The target is 39S ribosomal protein L53, mitochondrial-like, from Comatulida (possibly one domain of it).

Target sequence: MARSIIVKGTTLKFVKSIQVHFCPWQDDVHSARLFLMYMSSKSMLETNPNCAVTGVVKNNRSQPTIHIGFEDGKQLLFKSSNLTLHEMLKKLVSWTDEREKKEEASS
Starting binder, an 84-residue minibinder: MTHEERVERNTRYAMRQLREFLKLSGRKVDLKKIRRYIRRFLEENLPAEGGALFAITIAVNRDSDKSVMEVHEEGVREARKALQ

This is the structural model for those sequences.
């Protein structure tokens, strides 16, 4: 059911970096795993080969968080234990769509 | 189910998720090394999903470097101390 969790228009254009922070002792990391896997896929890399996607291991029982840095310096933060992959992708797409519209208006 | 059986099941789960990631990403890793490391990690009663994400993180962070593996192992020891 990969199609049902994929959001059309998902791209890493305008995204400088993605860091997935998690503690391995926590059991609420399923959506963070899916996010890291999808964002590190070959198809996502092809949308922006310069975007750095990494995992950051924490040892303090903290909840997982996803940090998305845009090329314009703005940041998007997810507390992923309460979010599905689909919800996070929809939010990401809204931010990349906004930037695409700005780019088109300035050309 | 014995502890050993649970560790083996969770290791298989984590390695299955890693292999799916490798197909999606085209990355290459030393599967035998990662399996050994993750199994030791899962023997510490780590949740299967935590183990899976940890295995994938090693692959994402270009994990064939021994120093990267040592940093992750130290993180596990610190997490274990925090749970006591």
């Amino acid at each position: 059911m990969a199609r049902s969790i994929i959001v059309k228009g998902t791209t890493l254009k305008f995204v400088k970096s993605i860091q997935v922070h998690f503690c391995p002792w926590q059991d609420d990391v399923h959506s963070a795993r899916l996010f890291l896997m999808y964002m590190s896929s070959k198809s996502m890399l092809e949308t922006n080969p310069n975007c750095a996607v990494t995992g950051v291991v924490k040892n303090n029982r903290s909840q997982p968080t996803i940090h998305i840095g845009f090329e314009d310096g703005k940041q998007l933060l997810f507390k992923s234990s309460n979010l599905t992959l689909h919800e996070m992708l929809k939010k990401l797409v809204s931010w990349t769509d906004e930037r695409e519209k700005k780019e088109e208006a300035s050309s | 189910m014995t502890h050993e059986e649970r560790v083996e099941r969770n290791t298989r789960y984590a390695m299955r998720q890693l292999r799916e990631f490798l197909k999606l990403s085209g990355r290459k890793v030393d599967l035998k090394k990662i399996r050994r490391y993750i199994r030791r990690f899962l023997e510490e009663n780590l949740p299967a999903e935590g183990g899976a994400l940890f295995a994938i993180t090693i692959a994402v962070n270009r994990d064939s470097d021994k120093s990267v593996m040592e940093v992750h192992e130290e993180g596990v020891r610190e997490a274990r101390k925090a749970l006591q």

Every structure and binding effect described here was computed, not measured; the effects are plausible, but they remain predictions.

The first variant combined Tyr13→Phe and Leu53→Ile on the starting design, and it is predicted to strongly destabilize the complex. Tyr13, on the binder's first helix, had hydrogen-bonded to the target's Arg33, and Phe13 made no lasting contact. Leu53, on the third helix, had packed against target residues Phe22, Val29 and Arg33; Ile53 kept only Phe22. The binder also shifted on the target. Phenylalanine has no hydroxyl to hydrogen-bond with, which may explain part of the loss, but the two replacements can't be separated. The starting design remained the best design so far.

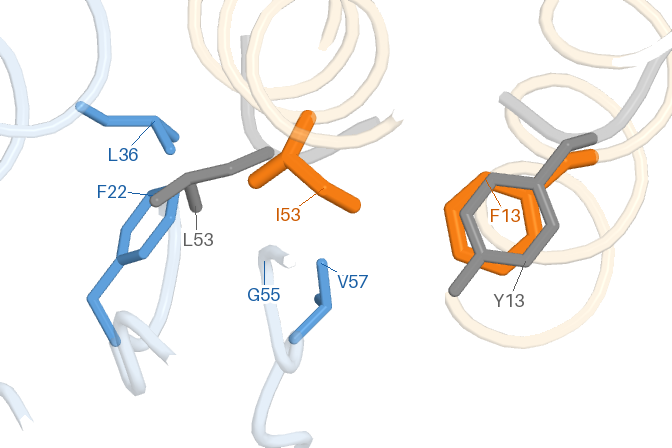
Leu53→Ile and Tyr13→Phe, with the old side chains in gray, the new ones in orange and target residues Phe22, Leu36, Gly55 and Val57 in blue. These views use one predicted model apiece and draw its polar contacts as dashes; some don't hold up in repeat predictions, and the text doesn't count them.

Next came Glu49→Phe, Phe54→Trp and Ala82→Leu together. The modelled interface deteriorated badly, and the starting design was kept. Glu49, on the third helix, had paired its negative charge with the target's Arg33 and hydrogen-bonded to His30. Phe54 had packed on the target's Val57, while Ala82 sat at the edge near Asn59. The model gave no reliable placement for this variant, so its new contacts can't be read. A likely contributor is the loss of Glu49's charge, since phenylalanine cannot form a salt bridge with arginine.

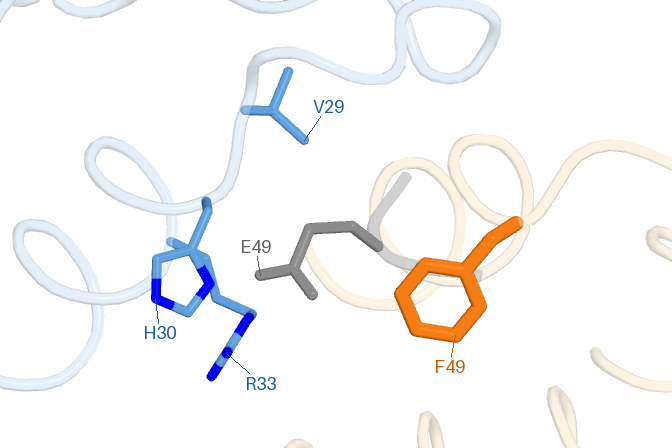
Glu49→Phe near target residues Val29, His30 and Arg33, with the variant laid onto the earlier design's pose.

A variant with Pro47→Glu and Leu53→Trp is, by the model, much less likely to bind, so nothing was carried forward. Pro47, in the loop before the third helix, had rested on the target's Trp25 and Asp27. Leu53 had its usual neighbors: Phe22, Val29 and Arg33. The new pose was too uncertain to interpret. Placing a negative glutamate where proline had touched an aspartate may have been unfavorable, though the much larger Trp53 could equally be responsible.

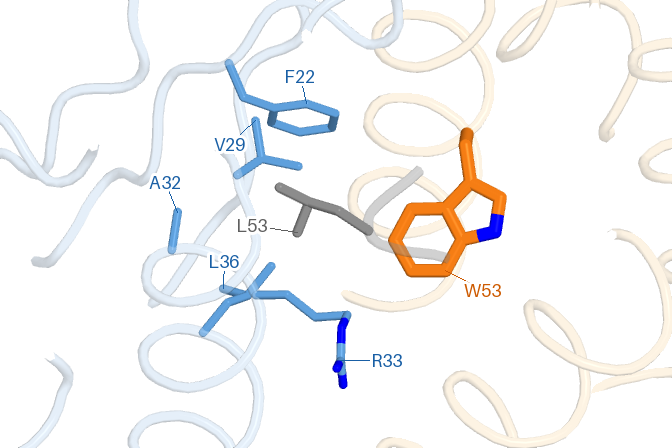
Leu53→Trp beside target residues Phe22, Val29, Ala32, Arg33 and Leu36, with the variant laid onto the earlier design's pose.

Leu53→Tyr was then paired with Leu83→Asn, and a large loss in affinity was predicted; the best design so far did not change. Leu83, near the end of the fourth helix, had covered part of the target's Trp25, and Leu53 had filled its place between Phe22, Val29 and Arg33. No dependable arrangement emerged for the variant. Asparagine is polar and a poorer partner for tryptophan's greasy surface, which may have hurt, but Tyr53 changed at the same time.

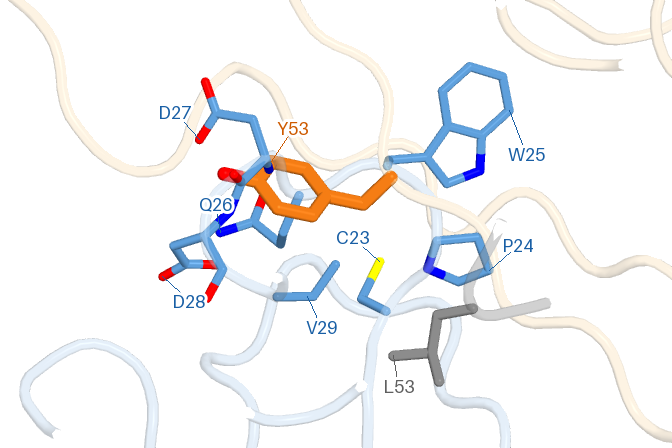
Leu53→Tyr with target residues from Cys23 to Val29 around it, the variant laid onto the earlier design's pose.

With Asn45→Gly, Leu46→Phe and Thr57→Val, predicted affinity stayed about the same, and the replacements were not kept. Residue 45 had made only slight contact with the target's Trp25, and Gly45 made none that lasted. Leu46 had touched Pro24 and Trp25; Phe46 held on to Trp25 alone. On the third helix, Val57 packed on the target's Phe22 and Gly55 just as Thr57 had. Threonine and valine are similar in size, which fits the unchanged packing there.

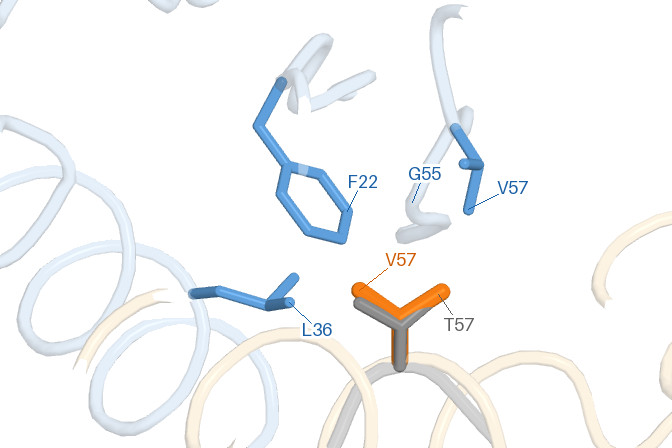
Thr57→Val facing target residues Phe22, Leu36, Gly55 and Val57.

Phe54→Ile and Asp65→Glu, tried together, are predicted to stabilize the complex, and both were carried forward. Phe54 had packed on the target's Val57, whereas Ile54 packed on Pro24. Val71, on the binder's fourth helix, now reached Val57 instead, while Glu78 lost its contact with Asn59. Residue 65 touched nothing steadily before or after. The smaller Ile54 may have made room for Val71 to approach, though the pairing leaves the credit unassigned.

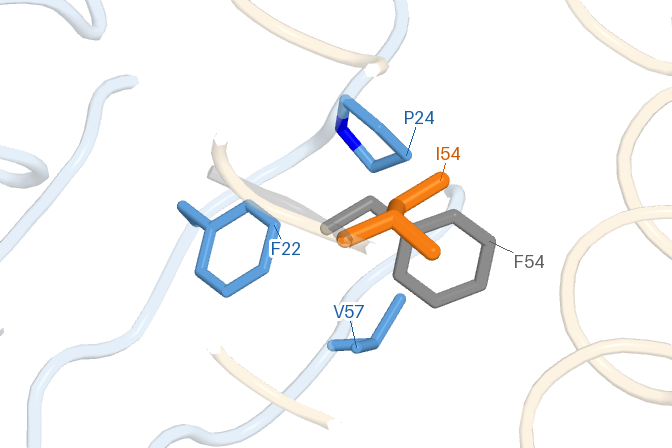
Phe54→Ile near target residues Phe22, Pro24 and Val57.

On this new background, Leu53→Ala and Ala79→Arg made binding far less likely, according to the model, and were dropped. Leu53 still packed on Phe22, Val29 and Arg33, while Ala79 had no steady partner on the target. The variant's pose was not trustworthy enough to show what replaced those contacts. Cutting leucine down to alanine removes greasy surface, a possible cause, but the added positive charge at 79 is a second suspect.

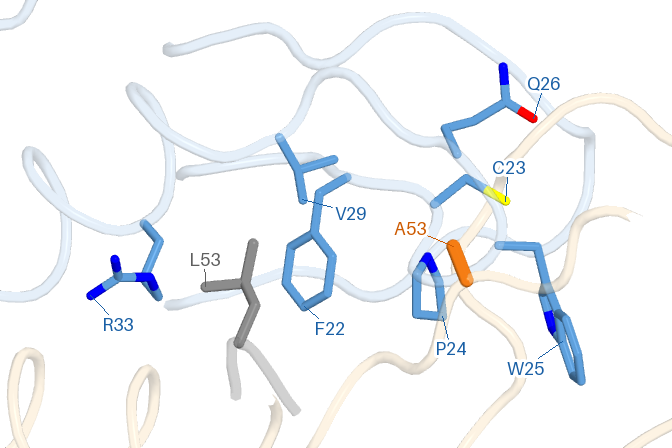
Leu53→Ala among target residues Phe22 to Gln26, Val29 and Arg33, with the variant laid onto the earlier design's pose.

Ser25→Met, Ala52→Gln and Leu53→Tyr followed as a trio, and the modelled interface was much worse; the previous best stood. Ser25 had brushed the target's Ser40, Ser41 and Lys42, and Ala52 had lightly met Arg33. Leu53 was the only one of the three with substantial packing. All three new side chains are larger than the old ones, so crowding is a reasonable guess, but the model's uncertain placement does not show where it would occur.

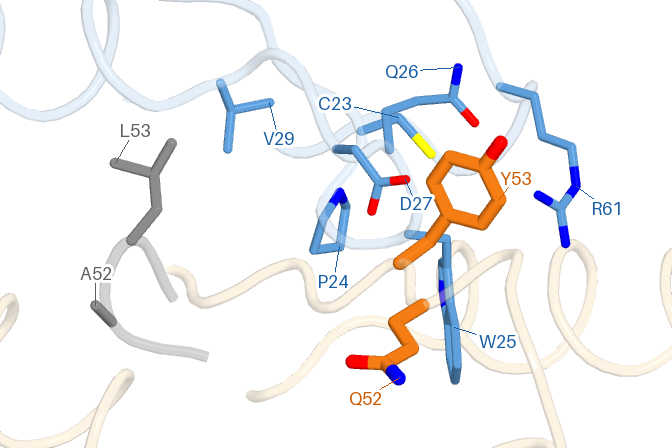
Leu53→Tyr and Ala52→Gln near target residues Cys23 to Asp27, Val29 and Arg61, with the variant laid onto the earlier design's pose.

Glu20→Asp, Leu46→Tyr and Gly50→Tyr gave another large predicted loss, and none was retained. Glu20 had packed against the target's Met37, Leu46 against Pro24 and Trp25, and Gly50 had sat lightly beside Pro24 and Val29. The variant had no well-defined pose. Glycine has no side chain, so Tyr50 adds considerable bulk close to the target; that may be the trouble, though the other two replacements are not excluded.

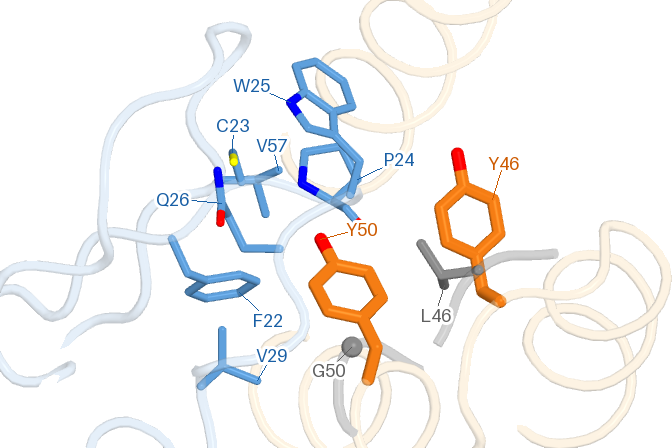
Gly50→Tyr and Leu46→Tyr near target residues Phe22 to Gln26, Val29 and Val57.

Leu53→Ala and Ala79→Arg returned, this time with Ile56→Val, and the trio is predicted to destabilize the complex severely. The best design so far was unchanged. Ile56, on the third helix, had packed on the target's Arg33 and Met37. Again the new interface could not be resolved. Trimming both Leu53 and Ile56 reduces greasy surface, which might weaken packing, but Arg79 was present here too.

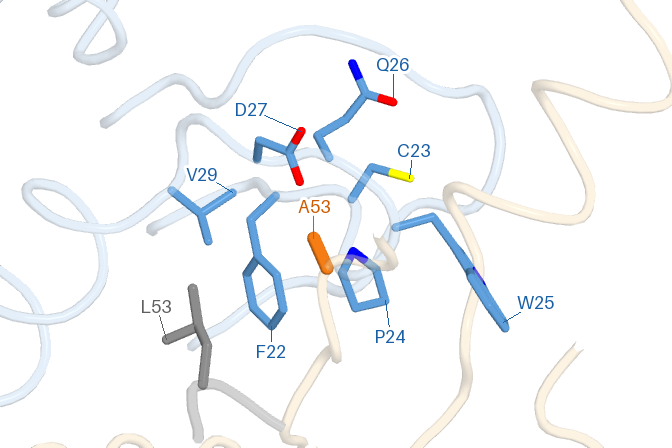
Leu53→Ala with target residues Phe22 to Asp27 and Val29, the variant laid onto the earlier design's pose.

Asn45→Gly, Leu53→Ala and Ile56→Val, without any change at 79, produced a predicted gain in affinity and became the new best design. Ala53 kept its contacts with the target's Phe22 and Arg33 but lost Val29. Val56 held both Arg33 and Met37, and neighboring Ala52 now packed on Arg33 as well. Gly45 still only grazed Trp25. The smaller side chains may have let the helix sit closer to Arg33. This also shows that Ala53 and Val56 can be tolerated together, at least alongside Gly45.

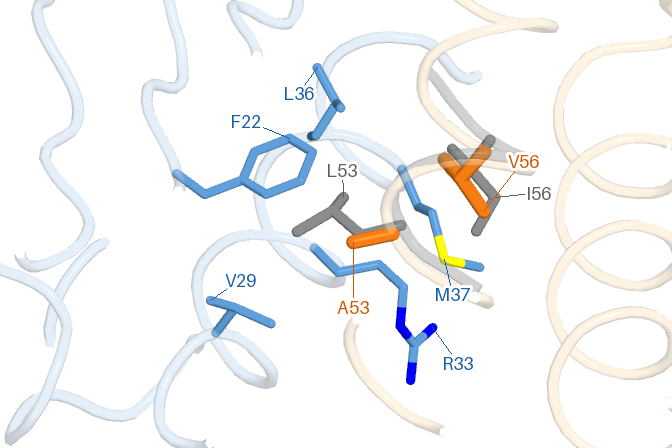
Leu53→Ala and Ile56→Val against target residues Phe22, Val29, Arg33, Leu36 and Met37.

The variant with Tyr13→Ile, Ala52→Ser and Gly75→Trp was less likely to bind, by the model, and was set aside. Ile13 lost the hydrogen bond that Tyr13 had made to the target's Arg33. Ser52 kept its packing on Arg33, and Trp75, on the fourth helix, gained packing on Trp25. Isoleucine cannot hydrogen-bond through its side chain, so the lost link to Arg33 may have outweighed the new aromatic contact.

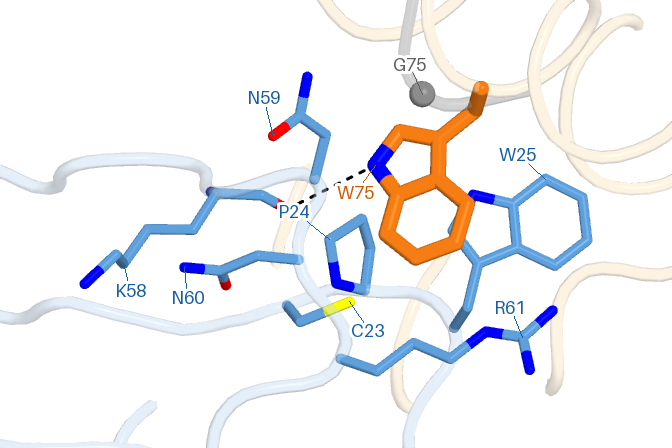
Gly75→Trp beside target residues Cys23, Pro24, Trp25 and Lys58 to Arg61.

Phe21→Leu, Ala52→Leu and Glu74→Val together brought a steep predicted drop in affinity, so the earlier design stayed in place. Phe21, on the first helix, had packed on the target's Met37 and Ser40; Leu21 made no lasting contact. Leu52 still packed on Arg33, and Val74 packed on Trp25 and Asn59. Elsewhere, Tyr13 and Gln17 lost Arg33, and Leu24 lost its backbone hydrogen bond with Lys42. Leucine is smaller than phenylalanine and not aromatic, so it may not have anchored the first helix as well.

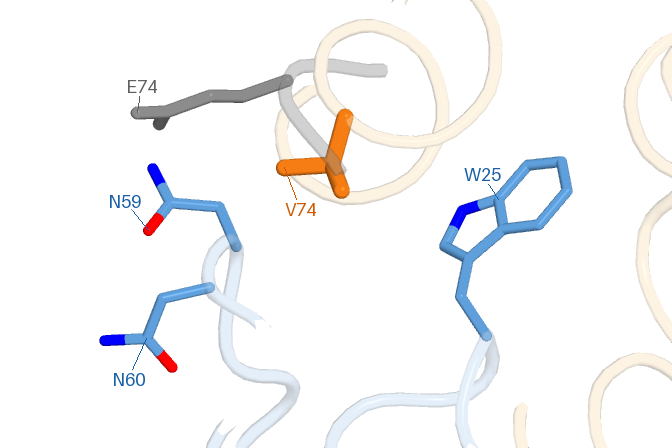
Glu74→Val near target residues Trp25, Asn59 and Asn60, with the old binder laid onto the new pose.

With Asp63→Met, Ala79→Arg and Ala82→Glu, the modelled interface improved, and all three were carried forward. Arg79, on the fourth helix, packed on the target's Trp25 and Arg61, and its side chain hydrogen-bonded to the backbone of Asn59. It also placed one positive charge close to another, on Arg61. Glu82 formed a salt bridge with that same Arg61, which may have offset the repulsion. Met63 made no steady contact, and Gln17 lost its hydrogen bond to Arg33.

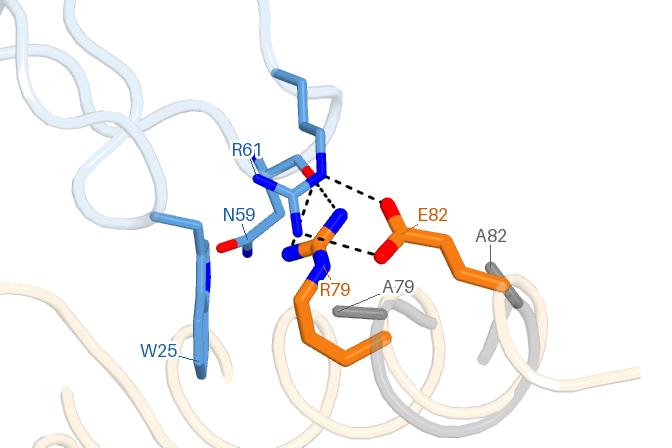
Ala79→Arg and Ala82→Glu around target residues Trp25, Asn59 and Arg61.

Ala53→Leu, Thr57→Gln and Glu74→Asn sharply lowered the predicted affinity and were rejected. Ala53 had packed on the target's Phe22 and Arg33, Thr57 on Phe22 and Gly55, and Glu74 on Asn59. The variant's own contacts could not be determined with confidence. Glutamine is longer and more polar than threonine, perhaps a poor match beside Phe22, but restoring leucine at 53 may have mattered as well.

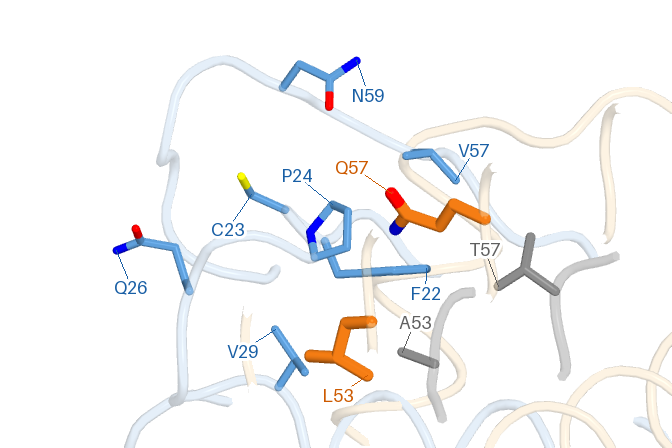
Thr57→Gln and Ala53→Leu near target residues Phe22, Cys23, Pro24, Gln26, Val29, Val57 and Asn59, with the variant laid onto the earlier design's pose.

Leu46→Tyr and Gly50→Leu are predicted to be strongly destabilizing, and the best design so far was left alone. Tyr46 kept the target's Trp25 but lost Pro24, which Leu50 now contacted. Glu44 and Pro47 both lost Trp25, and Ile54 lost Pro24, although Glu78 gained Trp25. The added bulk at 50 may have displaced its neighbors from this patch.

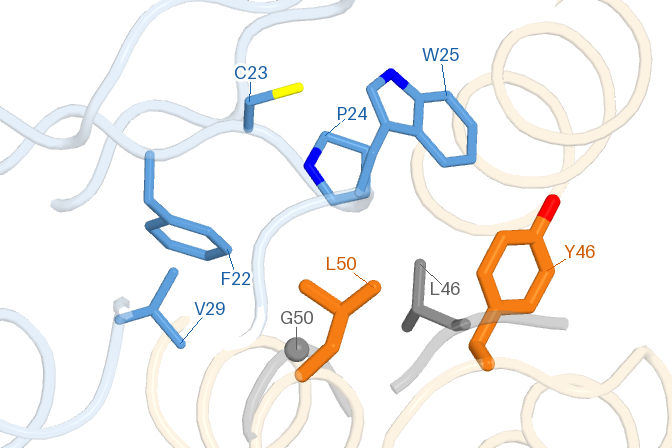
Gly50→Leu and Leu46→Tyr with target residues Phe22, Cys23, Pro24, Trp25 and Val29.

Pro47→Thr and Ile54→Val left predicted affinity essentially level, so they were not adopted. Thr47 packed on the target's Trp25, Gln26 and Asp27, and it hydrogen-bonded to the backbone of Pro24 and Gln26. Val54 touched Phe22 and Pro24 but no longer Val57. On the fourth helix, Arg79 and Glu82 stopped packing on Arg61, and Glu74 lost Asn59. The new polar contacts may simply have been balanced by those losses.

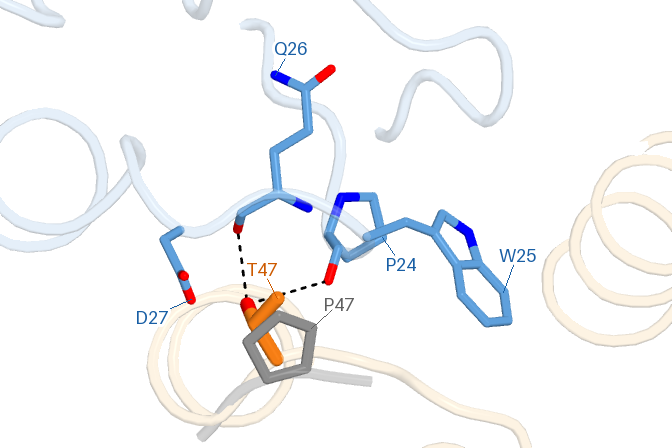
Pro47→Thr near target residues Pro24, Trp25, Gln26 and Asp27.

The best design overall was therefore the one carrying Asn45→Gly, Leu53→Ala, Phe54→Ile, Ile56→Val, Asp63→Met, Asp65→Glu, Ala79→Arg and Ala82→Glu. It is predicted to bind far better than the starting design.

Final binder: MTHEERVERNTRYAMRQLREFLKLSGRKVDLKKIRRYIRRFLEEGLPAEGGAAIAVTIAVNRMSEKSVMEVHEEGVRERRKELQ

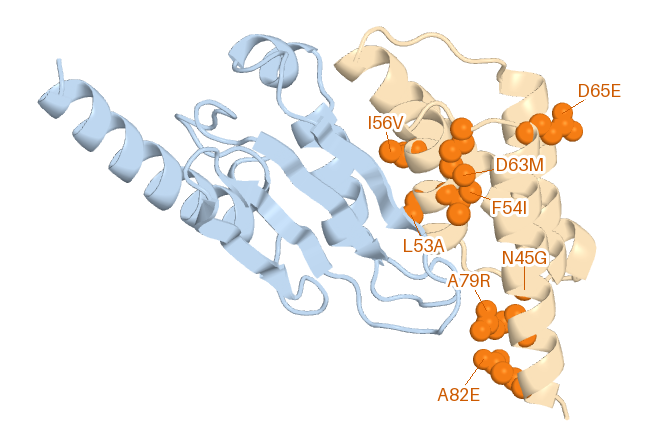
The whole final complex, with the target in pale blue, the binder in pale orange and the side chains that differ from the start as orange spheres.

For this target, the predictions favor a binder whose third helix lies snugly along Phe22, Arg33, Leu36 and Met37. Small or medium greasy side chains suit it: alanine at 53, isoleucine or valine at 54, and valine at 56. Position 53 depends on context, since Ala53 appeared in both failing and improved combinations, and every larger or reshaped replacement for the original leucine came in a losing bundle. Threonine or valine serves at 57. Keeping residues 50 and 52 small looks prudent, because the bulkier versions all fared badly, though always in company.

Arg33 is the polar center. Glu49 offers it a salt bridge and Tyr13 a hydrogen bond; the variants that removed either one lost ground, but never as single changes. Phe21 is worth keeping against Met37 and Ser40, with the same caution. Around Pro24 and Trp25, leucine at 46 and proline at 47 work well in the model; Phe46 and Thr47 appeared in variants that came out level, while Tyr46 appeared only in losing ones.

At the edge formed by Asn59 and Arg61, a negative charge at 82 suits Arg61. Arg79 can reach Trp25 and Asn59, but it was favored only when Glu82 arrived with it, so an unpaired positive charge there is best avoided.